Mutating an antibody against an HPr family phosphocarrier protein

Our starting design is an antibody Fv that sits across the helices of an HPr family phosphocarrier protein from an unclassified Cohnella. What we call a structure or a binding effect here is a computed prediction, never a measurement.

Target sequence: MQNQFVIQNLLGLHVRPAKAIVASASQFNCAIHLEKGGARFSAKSLIGVLSAGIKFGDTVTLIAEGEGEAEAMKTIGDLLASPIEENPAKKVQQP

Starting design: VH: QVQLTESGPGLVAPSQSLSITCTVSGFSLTDYSVHWVRQPPGKGLEWLVVIRTGGKAYYNSALKSRLSISKDNSKSQVFLKMNSLQTDDTAMYYCARGLTMEYWGQGTTLTVSS VL: DIELTQSPATLSVTPGDSVSLSCRASQSKNILRHWYQQKSHESPRLLIKYEDILVSGIPSRFSGSGSGTDFTLSINSVETEDFGMYFCQQSSRSSATFGGGTKLEIK

HC and LC mark the binder's heavy and light chains, each numbered sequentially. Residues without either label belong to the target.

On the heavy side, HC Asp31 forms a salt bridge with Lys74, and HC Tyr32 rests against that lysine. HC Ser33 hydrogen bonds to Glu71, HC Thr53 lies beside it, and HC Arg52 reaches the backbone of Gln27. HC Leu99 fits against Gln27, Phe28 and Glu71.

On the light side, LC Ile31 and LC Leu32 cover the helix from Lys19 to Gln27. LC Tyr50 lies over Ala20, Ser24 and Leu79, hydrogen bonding to the serine. LC Lys49 pairs with Asp78, LC Asp52 pairs with Arg16, and LC Arg93 hydrogen bonds to Asn29. We compare each mutant with the incumbent, the best design so far.

If we make HC Tyr32Asp, the incumbent is predicted to remain by far the better binder. The CDR-H1 tyrosine lies against Lys74, and without it the model cannot place the antibody reliably. Aspartate might seem a natural partner for lysine, but it gives up the ring's broad surface and brings negative charge near Glu71.

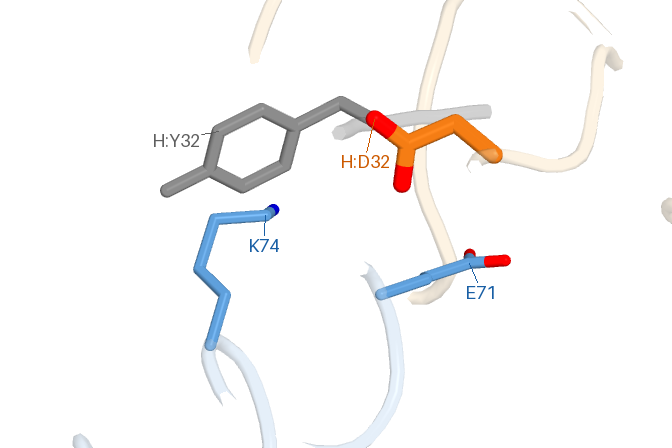
HC Tyr32Asp near Glu71 and Lys74, with the old side chain gray, the new one orange and target residues blue. Only one of the repeated predictions is pictured each time, with dashes for its possible hydrogen bonds; the discussion ignores those that don't recur across predictions.

The thing to know about LC Leu54Arg is that it leaves the predicted interaction about unchanged. This CDR-L2 leucine has no consistent contact, whereas arginine forms a salt bridge with Glu85. Meanwhile LC Ile31 leaves Ala20. An exposed ion pair may barely repay the cost of shedding water, and we keep the incumbent.

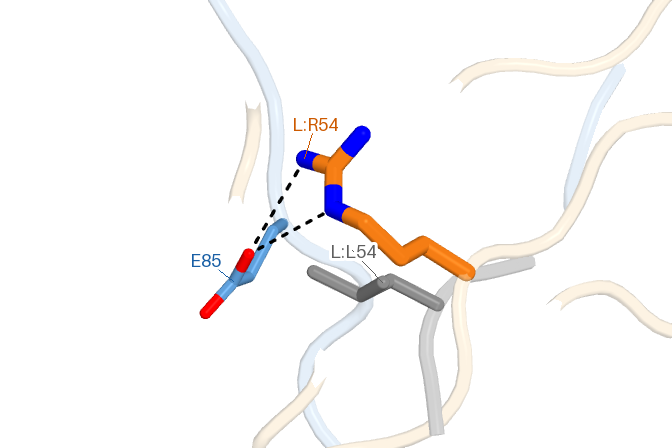
LC Leu54Arg with Glu85.

For LC Arg93Gln, the prediction is a much looser binder. The CDR-L3 arginine hydrogen bonds to Asn29, while the mutant has no dependable pose. Glutamine can also donate hydrogen bonds, so the missing ingredient may be reach or positive charge.

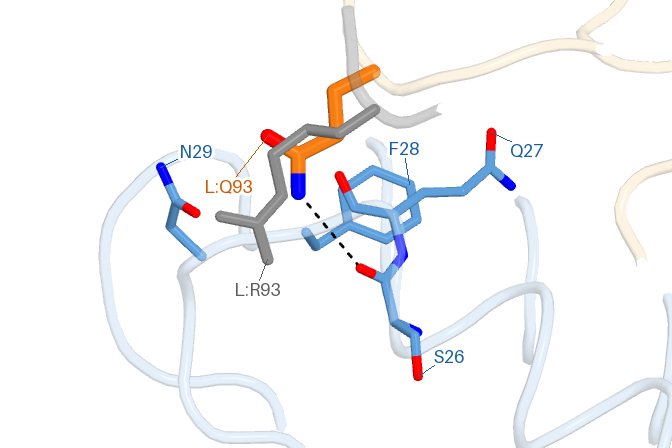
LC Arg93Gln beside Ser26, Gln27, Phe28 and Asn29.

With LC Tyr50Arg in place, the binder is expected to underperform the incumbent badly. The CDR-L2 ring covers Ala20, Ser24 and Leu79, and with arginine the placement becomes uncertain. This largely nonpolar patch probably offers little compensation for burying a charge.

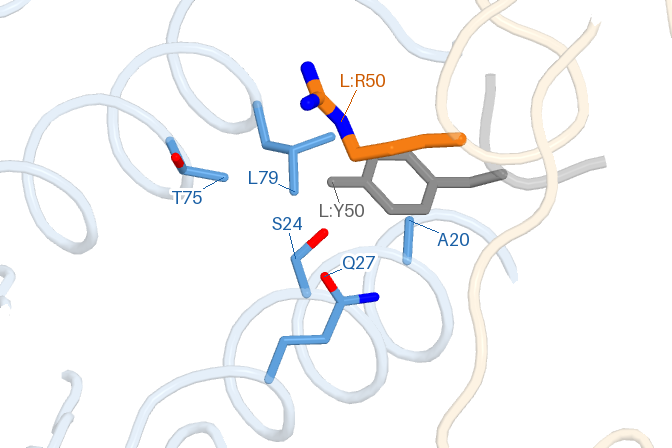
LC Tyr50Arg with Ala20, Ser24, Gln27, Thr75 and Leu79.

Predicted affinity for HC Asp31Glu improves on the incumbent. The aspartate's salt bridge to Lys74 gives way to glancing contact with Ala70, Glu71 and Lys74. HC Leu99, however, gains contact with Ser24 and Thr75 and a backbone hydrogen bond to Glu71. HC Arg52 releases Gln27, and LC Ile31 leaves Lys19 and Ala20. The longer side chain may let CDR-H3 settle more snugly, since its own contacts do not explain the gain. This mutant becomes the incumbent.

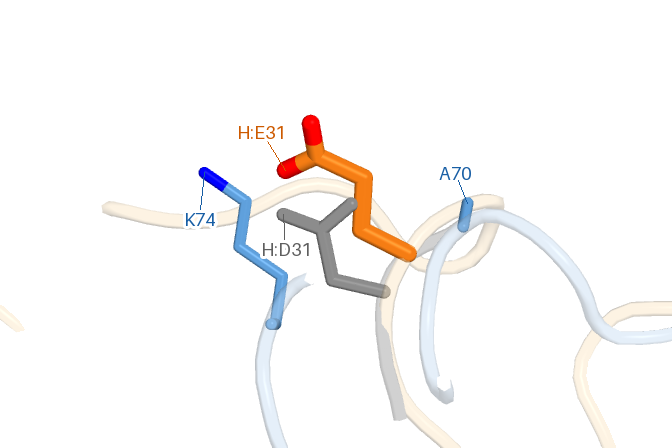
HC Asp31Glu with Ala70 and Lys74.

If we make HC Arg52Gln/LC Asp52Gln, the incumbent is expected to bind far better than the mutant. HC Arg52 has no regular partner at this stage, and its replacement just brushes Glu67. LC Asp52 holds Arg16 through a salt bridge and a backbone hydrogen bond, whereas its replacement lies against Ile84. The antibody shifts, pulling HC Leu99 off Ser24 and Thr75 and LC Tyr50 off Ala20. The broken salt bridge is a plausible cause, but we cannot separate the two mutations.

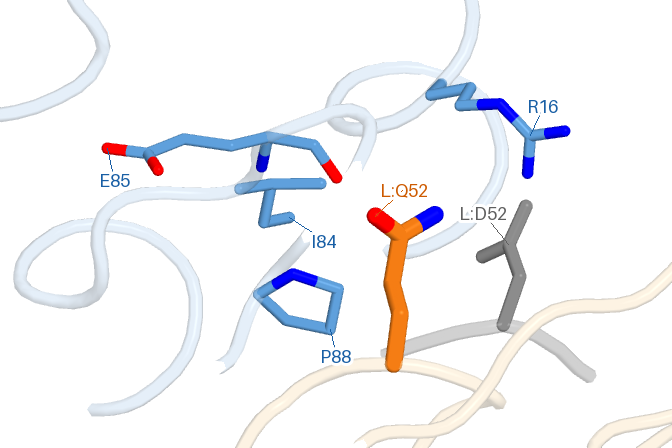
LC Asp52Gln with Arg16, Ile84, Glu85 and Pro88.

LC Ile53Lys greatly weakens the modelled interaction. In the incumbent, this CDR-L2 isoleucine meets Ile84 in a simple hydrophobic contact. With lysine no trustworthy pose emerges, perhaps because a charged tip suits that greasy surface poorly.

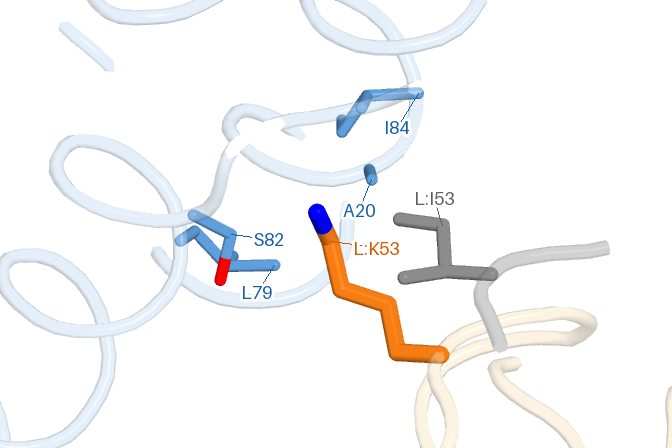
LC Ile53Lys near Ala20, Leu79, Ser82 and Ile84.

HC Ser33His is predicted to bind much more loosely than the incumbent. The CDR-H1 serine hydrogen bonds to Glu71 through both backbone and side chain, and the histidine mutant finds no settled position. An imidazole ring is probably too bulky for so close an approach.

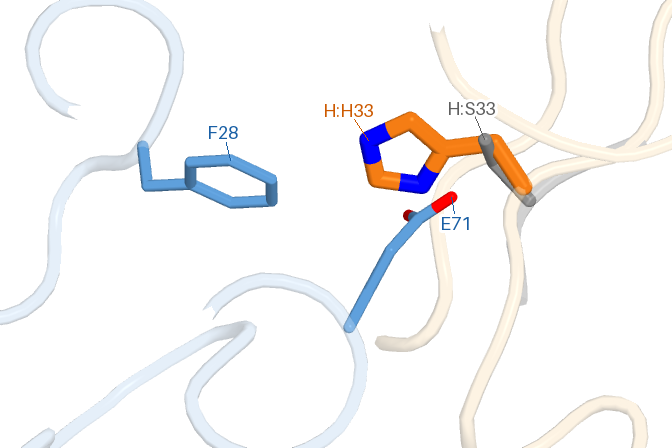
HC Ser33His laid onto the earlier design's pose, with Phe28 and Glu71.

With LC Arg93Glu, the binder falls far behind in predicted affinity. In the current incumbent, this position hydrogen bonds to the Ser26 backbone and to Asn29, and makes a backbone hydrogen bond with Gln27. The mutant cannot be placed with confidence. A carboxylate cannot donate to a carbonyl oxygen, and together with the glutamine result this suggests a need for a long, positive donor.

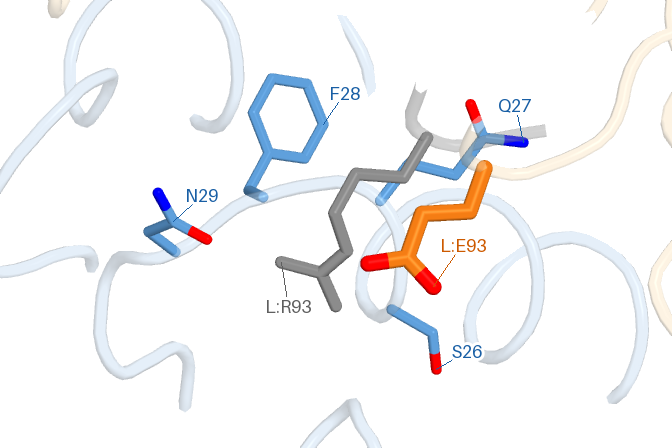
LC Arg93Glu beside Ser26, Gln27, Phe28 and Asn29.

Computed affinity for HC Gly98Asp declines steeply. The CDR-H3 glycine only grazes Glu71. Aspartate gains a hydrogen bond to Thr75 but puts its charge close to Glu71, and neighboring HC Leu99 loses Ser24 and Thr75. Repulsion and crowding apparently outweigh the new bond.

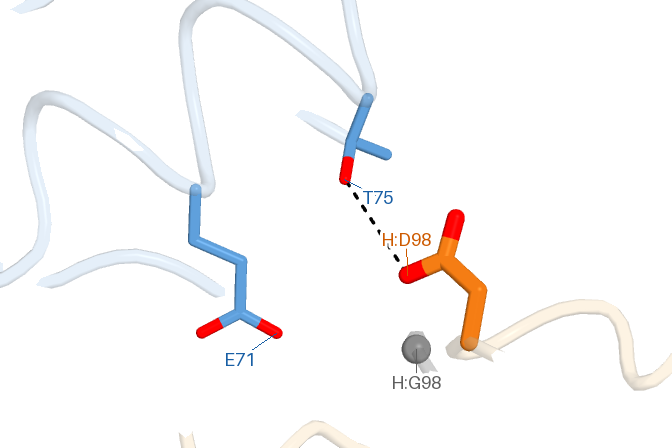
HC Gly98Asp with Glu71 and Thr75.

If we make HC Leu99Asn, the incumbent stays far ahead as a predicted binder. Leucine spans Ser24, Gln27, Phe28 and Thr75, with its backbone bonded to Glu71, while asparagine keeps only Gln27. LC Tyr50 recovers a hydrogen bond to Ser24, but LC Arg93 loses its bond with Gln27. Although similar in size, the polar amide seems unable to fill this groove between helices as leucine does.

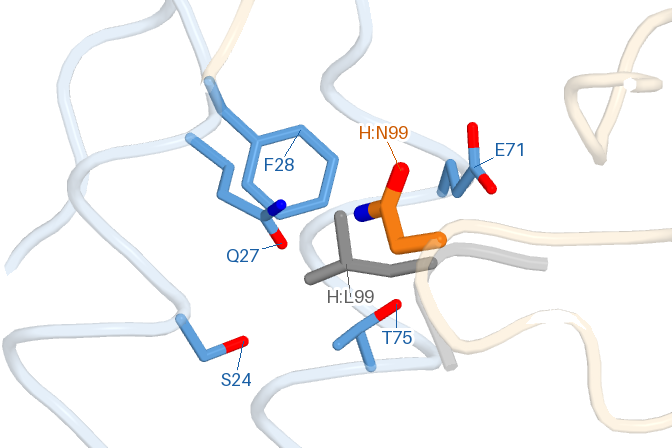
HC Leu99Asn among Ser24, Gln27, Phe28, Glu71 and Thr75.

The thing to know about LC Tyr50Lys is that it sharply weakens the predicted interaction. The ring's contact with Ala20, Ser24 and Leu79 gives way to an undetermined pose. As with arginine, a flexible, charged chain appears to be a poor substitute for a flat aromatic face.

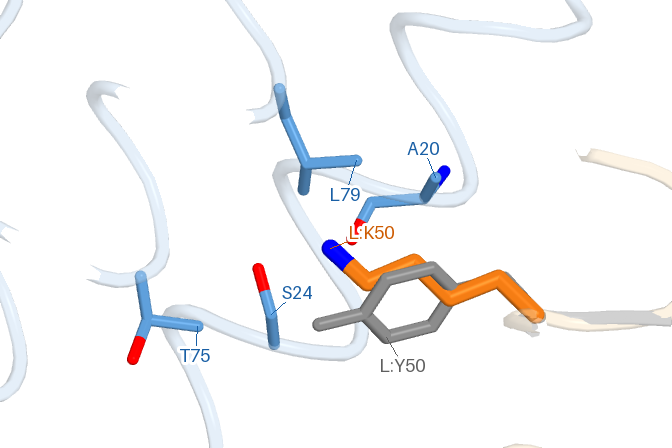
LC Tyr50Lys laid onto the earlier design's pose, with Ala20, Ser24, Thr75 and Leu79.

For HC Thr53Ile, we expect a much looser binder. The CDR-H2 threonine lightly touches Gly68 and Glu71, yet isoleucine leaves the docking unresolved. Such light contacts do not explain so large a loss, though extra nonpolar bulk may fit badly beside the acid.

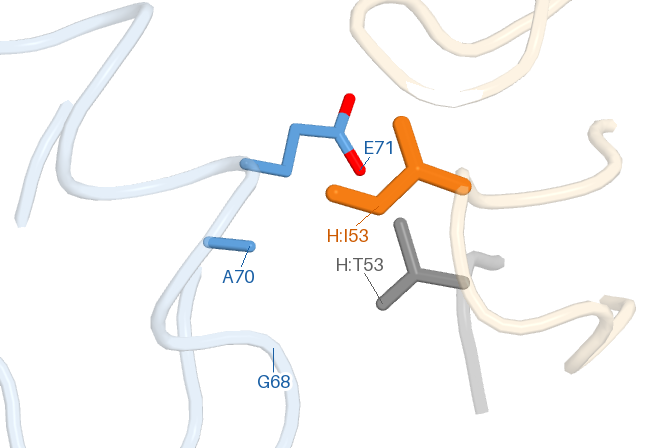
HC Thr53Ile near Gly68, Ala70 and Glu71.

With LC Tyr50Arg/LC Ile53Val in place, the binder is predicted to underperform by a wide margin. The mutations remove the ring over Ala20, Ser24 and Leu79 and shorten the side chain against Ile84, and no reliable complex results. The arginine alone fares similarly in the starting design, so we learn little about valine.

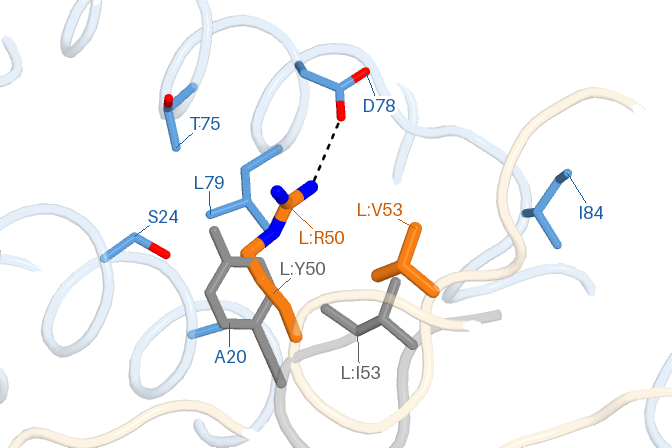
LC Tyr50Arg/LC Ile53Val with Ala20, Ser24, Thr75, Asp78, Leu79 and Ile84.

Predicted affinity for HC Tyr32Gln declines from the incumbent. Where tyrosine rests on Lys74, glutamine only skims it and Glu71. The loss is milder than with aspartate, which fits the idea that removing the ring costs something and adding negative charge costs more.

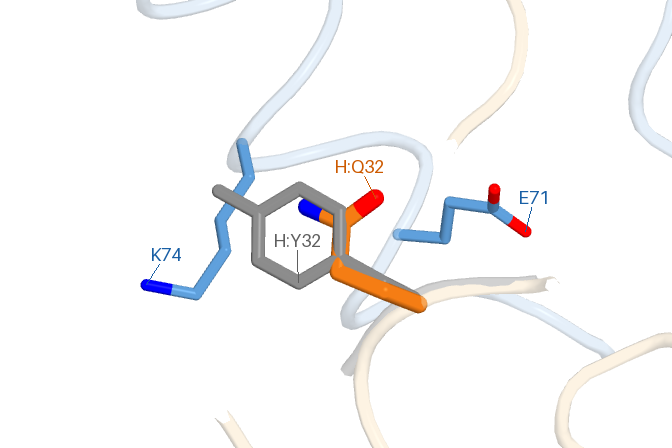
HC Tyr32Gln with Glu71 and Lys74.

If we make LC Leu54Arg again, now alongside HC Glu31, the mutant is predicted to outperform the incumbent. The leucine still has no regular partner, and the arginine lies near the like-charged Lys91. HC Leu99 loses its backbone bond to Glu71, and LC Arg93 loses its bond to Ser26. These contacts do not account for the gain, but notice that a mutation's outcome can differ between backgrounds. We carry it forward.

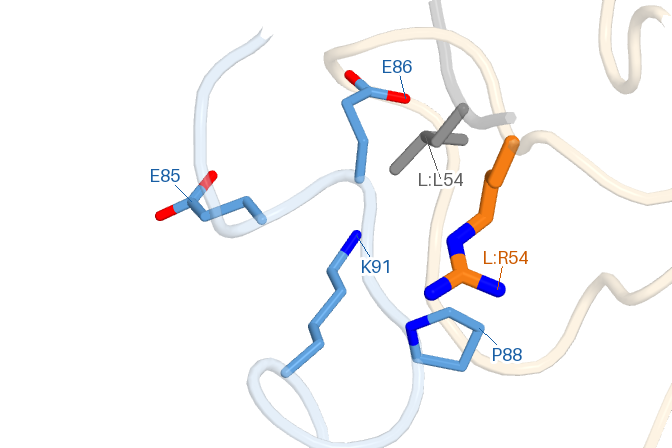
LC Leu54Arg with Glu85, Glu86, Pro88 and Lys91.

HC Tyr32Phe weakens the computed interaction. Phenylalanine keeps the contact with Lys74 and adds Glu71. However, HC Glu31, which in this incumbent forms a salt bridge with Lys74, trades it for contact with Ala70 and a backbone bond to Glu71. HC Leu99 loses Thr75, while LC Ile31 regains Lys19. A ring alone seems insufficient, and the hydroxyl may help position the loop.

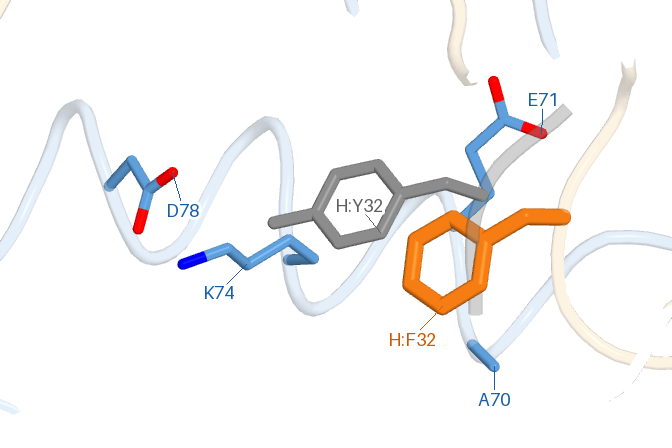
HC Tyr32Phe with Ala70, Glu71, Lys74 and Asp78.

For HC Gly54Glu/LC Ile31Thr, the prediction is a tighter binder. The CDR-H2 glycine has no lasting contact, and glutamate now lies against Glu67 despite their like charges. In CDR-L1, threonine grazes Gln27 just as isoleucine does. The salt bridge from LC Lys49 to Asp78 reappears and may help, but we cannot credit either mutation alone. Both are kept.

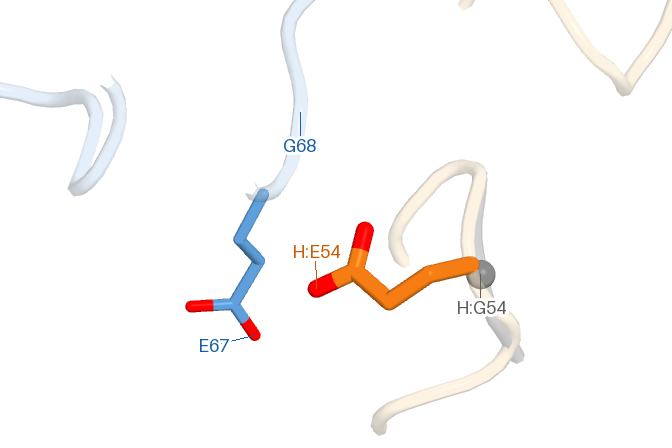
HC Gly54Glu with Glu67 and Gly68.

The best design overall therefore carries HC Asp31Glu/HC Gly54Glu/LC Ile31Thr/LC Leu54Arg. It is predicted to bind far better than the starting design, with a confidently modelled interface. Here HC Arg52 pairs with Glu71, LC Arg54 pairs with Glu85, and LC Asn30 makes a backbone hydrogen bond with Gln27.

Final design: VH: QVQLTESGPGLVAPSQSLSITCTVSGFSLTEYSVHWVRQPPGKGLEWLVVIRTEGKAYYNSALKSRLSISKDNSKSQVFLKMNSLQTDDTAMYYCARGLTMEYWGQGTTLTVSS VL: DIELTQSPATLSVTPGDSVSLSCRASQSKNTLRHWYQQKSHESPRLLIKYEDIRVSGIPSRFSGSGSGTDFTLSINSVETEDFGMYFCQQSSRSSATFGGGTKLEIK

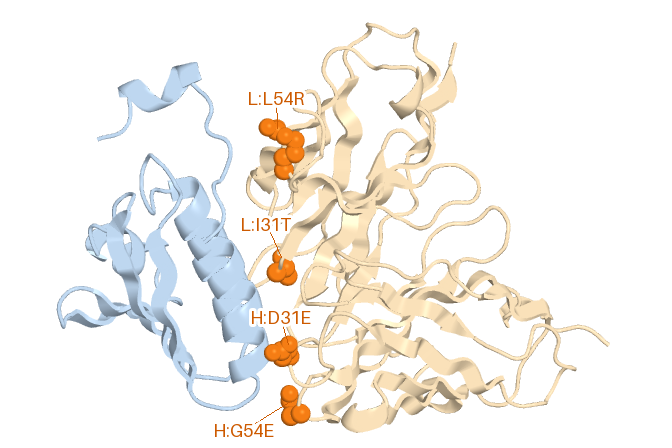
The final complex, with the target pale blue, the binder pale orange and side chains that differ from the start as orange spheres.

What does this target want? The predictions favor a core of nonpolar and aromatic side chains: HC Leu99 between Ser24, Gln27, Phe28 and Thr75, LC Tyr50 over Ala20, Ser24 and Leu79, and LC Ile53 against Ile84. Near Glu71 they favor compact residues, namely HC Ser33, HC Thr53 and HC Gly98. Lys74 is best met by HC Tyr32, hydroxyl included, and HC Glu31, while the stretch from Ser26 to Asn29 suits the long, positive LC Arg93.

Around that core, the favored design keeps LC Asp52 against Arg16 and LC Lys49 against Asp78. Its predicted gains come from peripheral positions, including LC Arg54 and the pair HC Glu54 and LC Thr31. The predictions argue against charges on the hydrophobic patch, an amide in place of HC Leu99, aspartate at HC 32 or HC 98, and added bulk beside Glu71.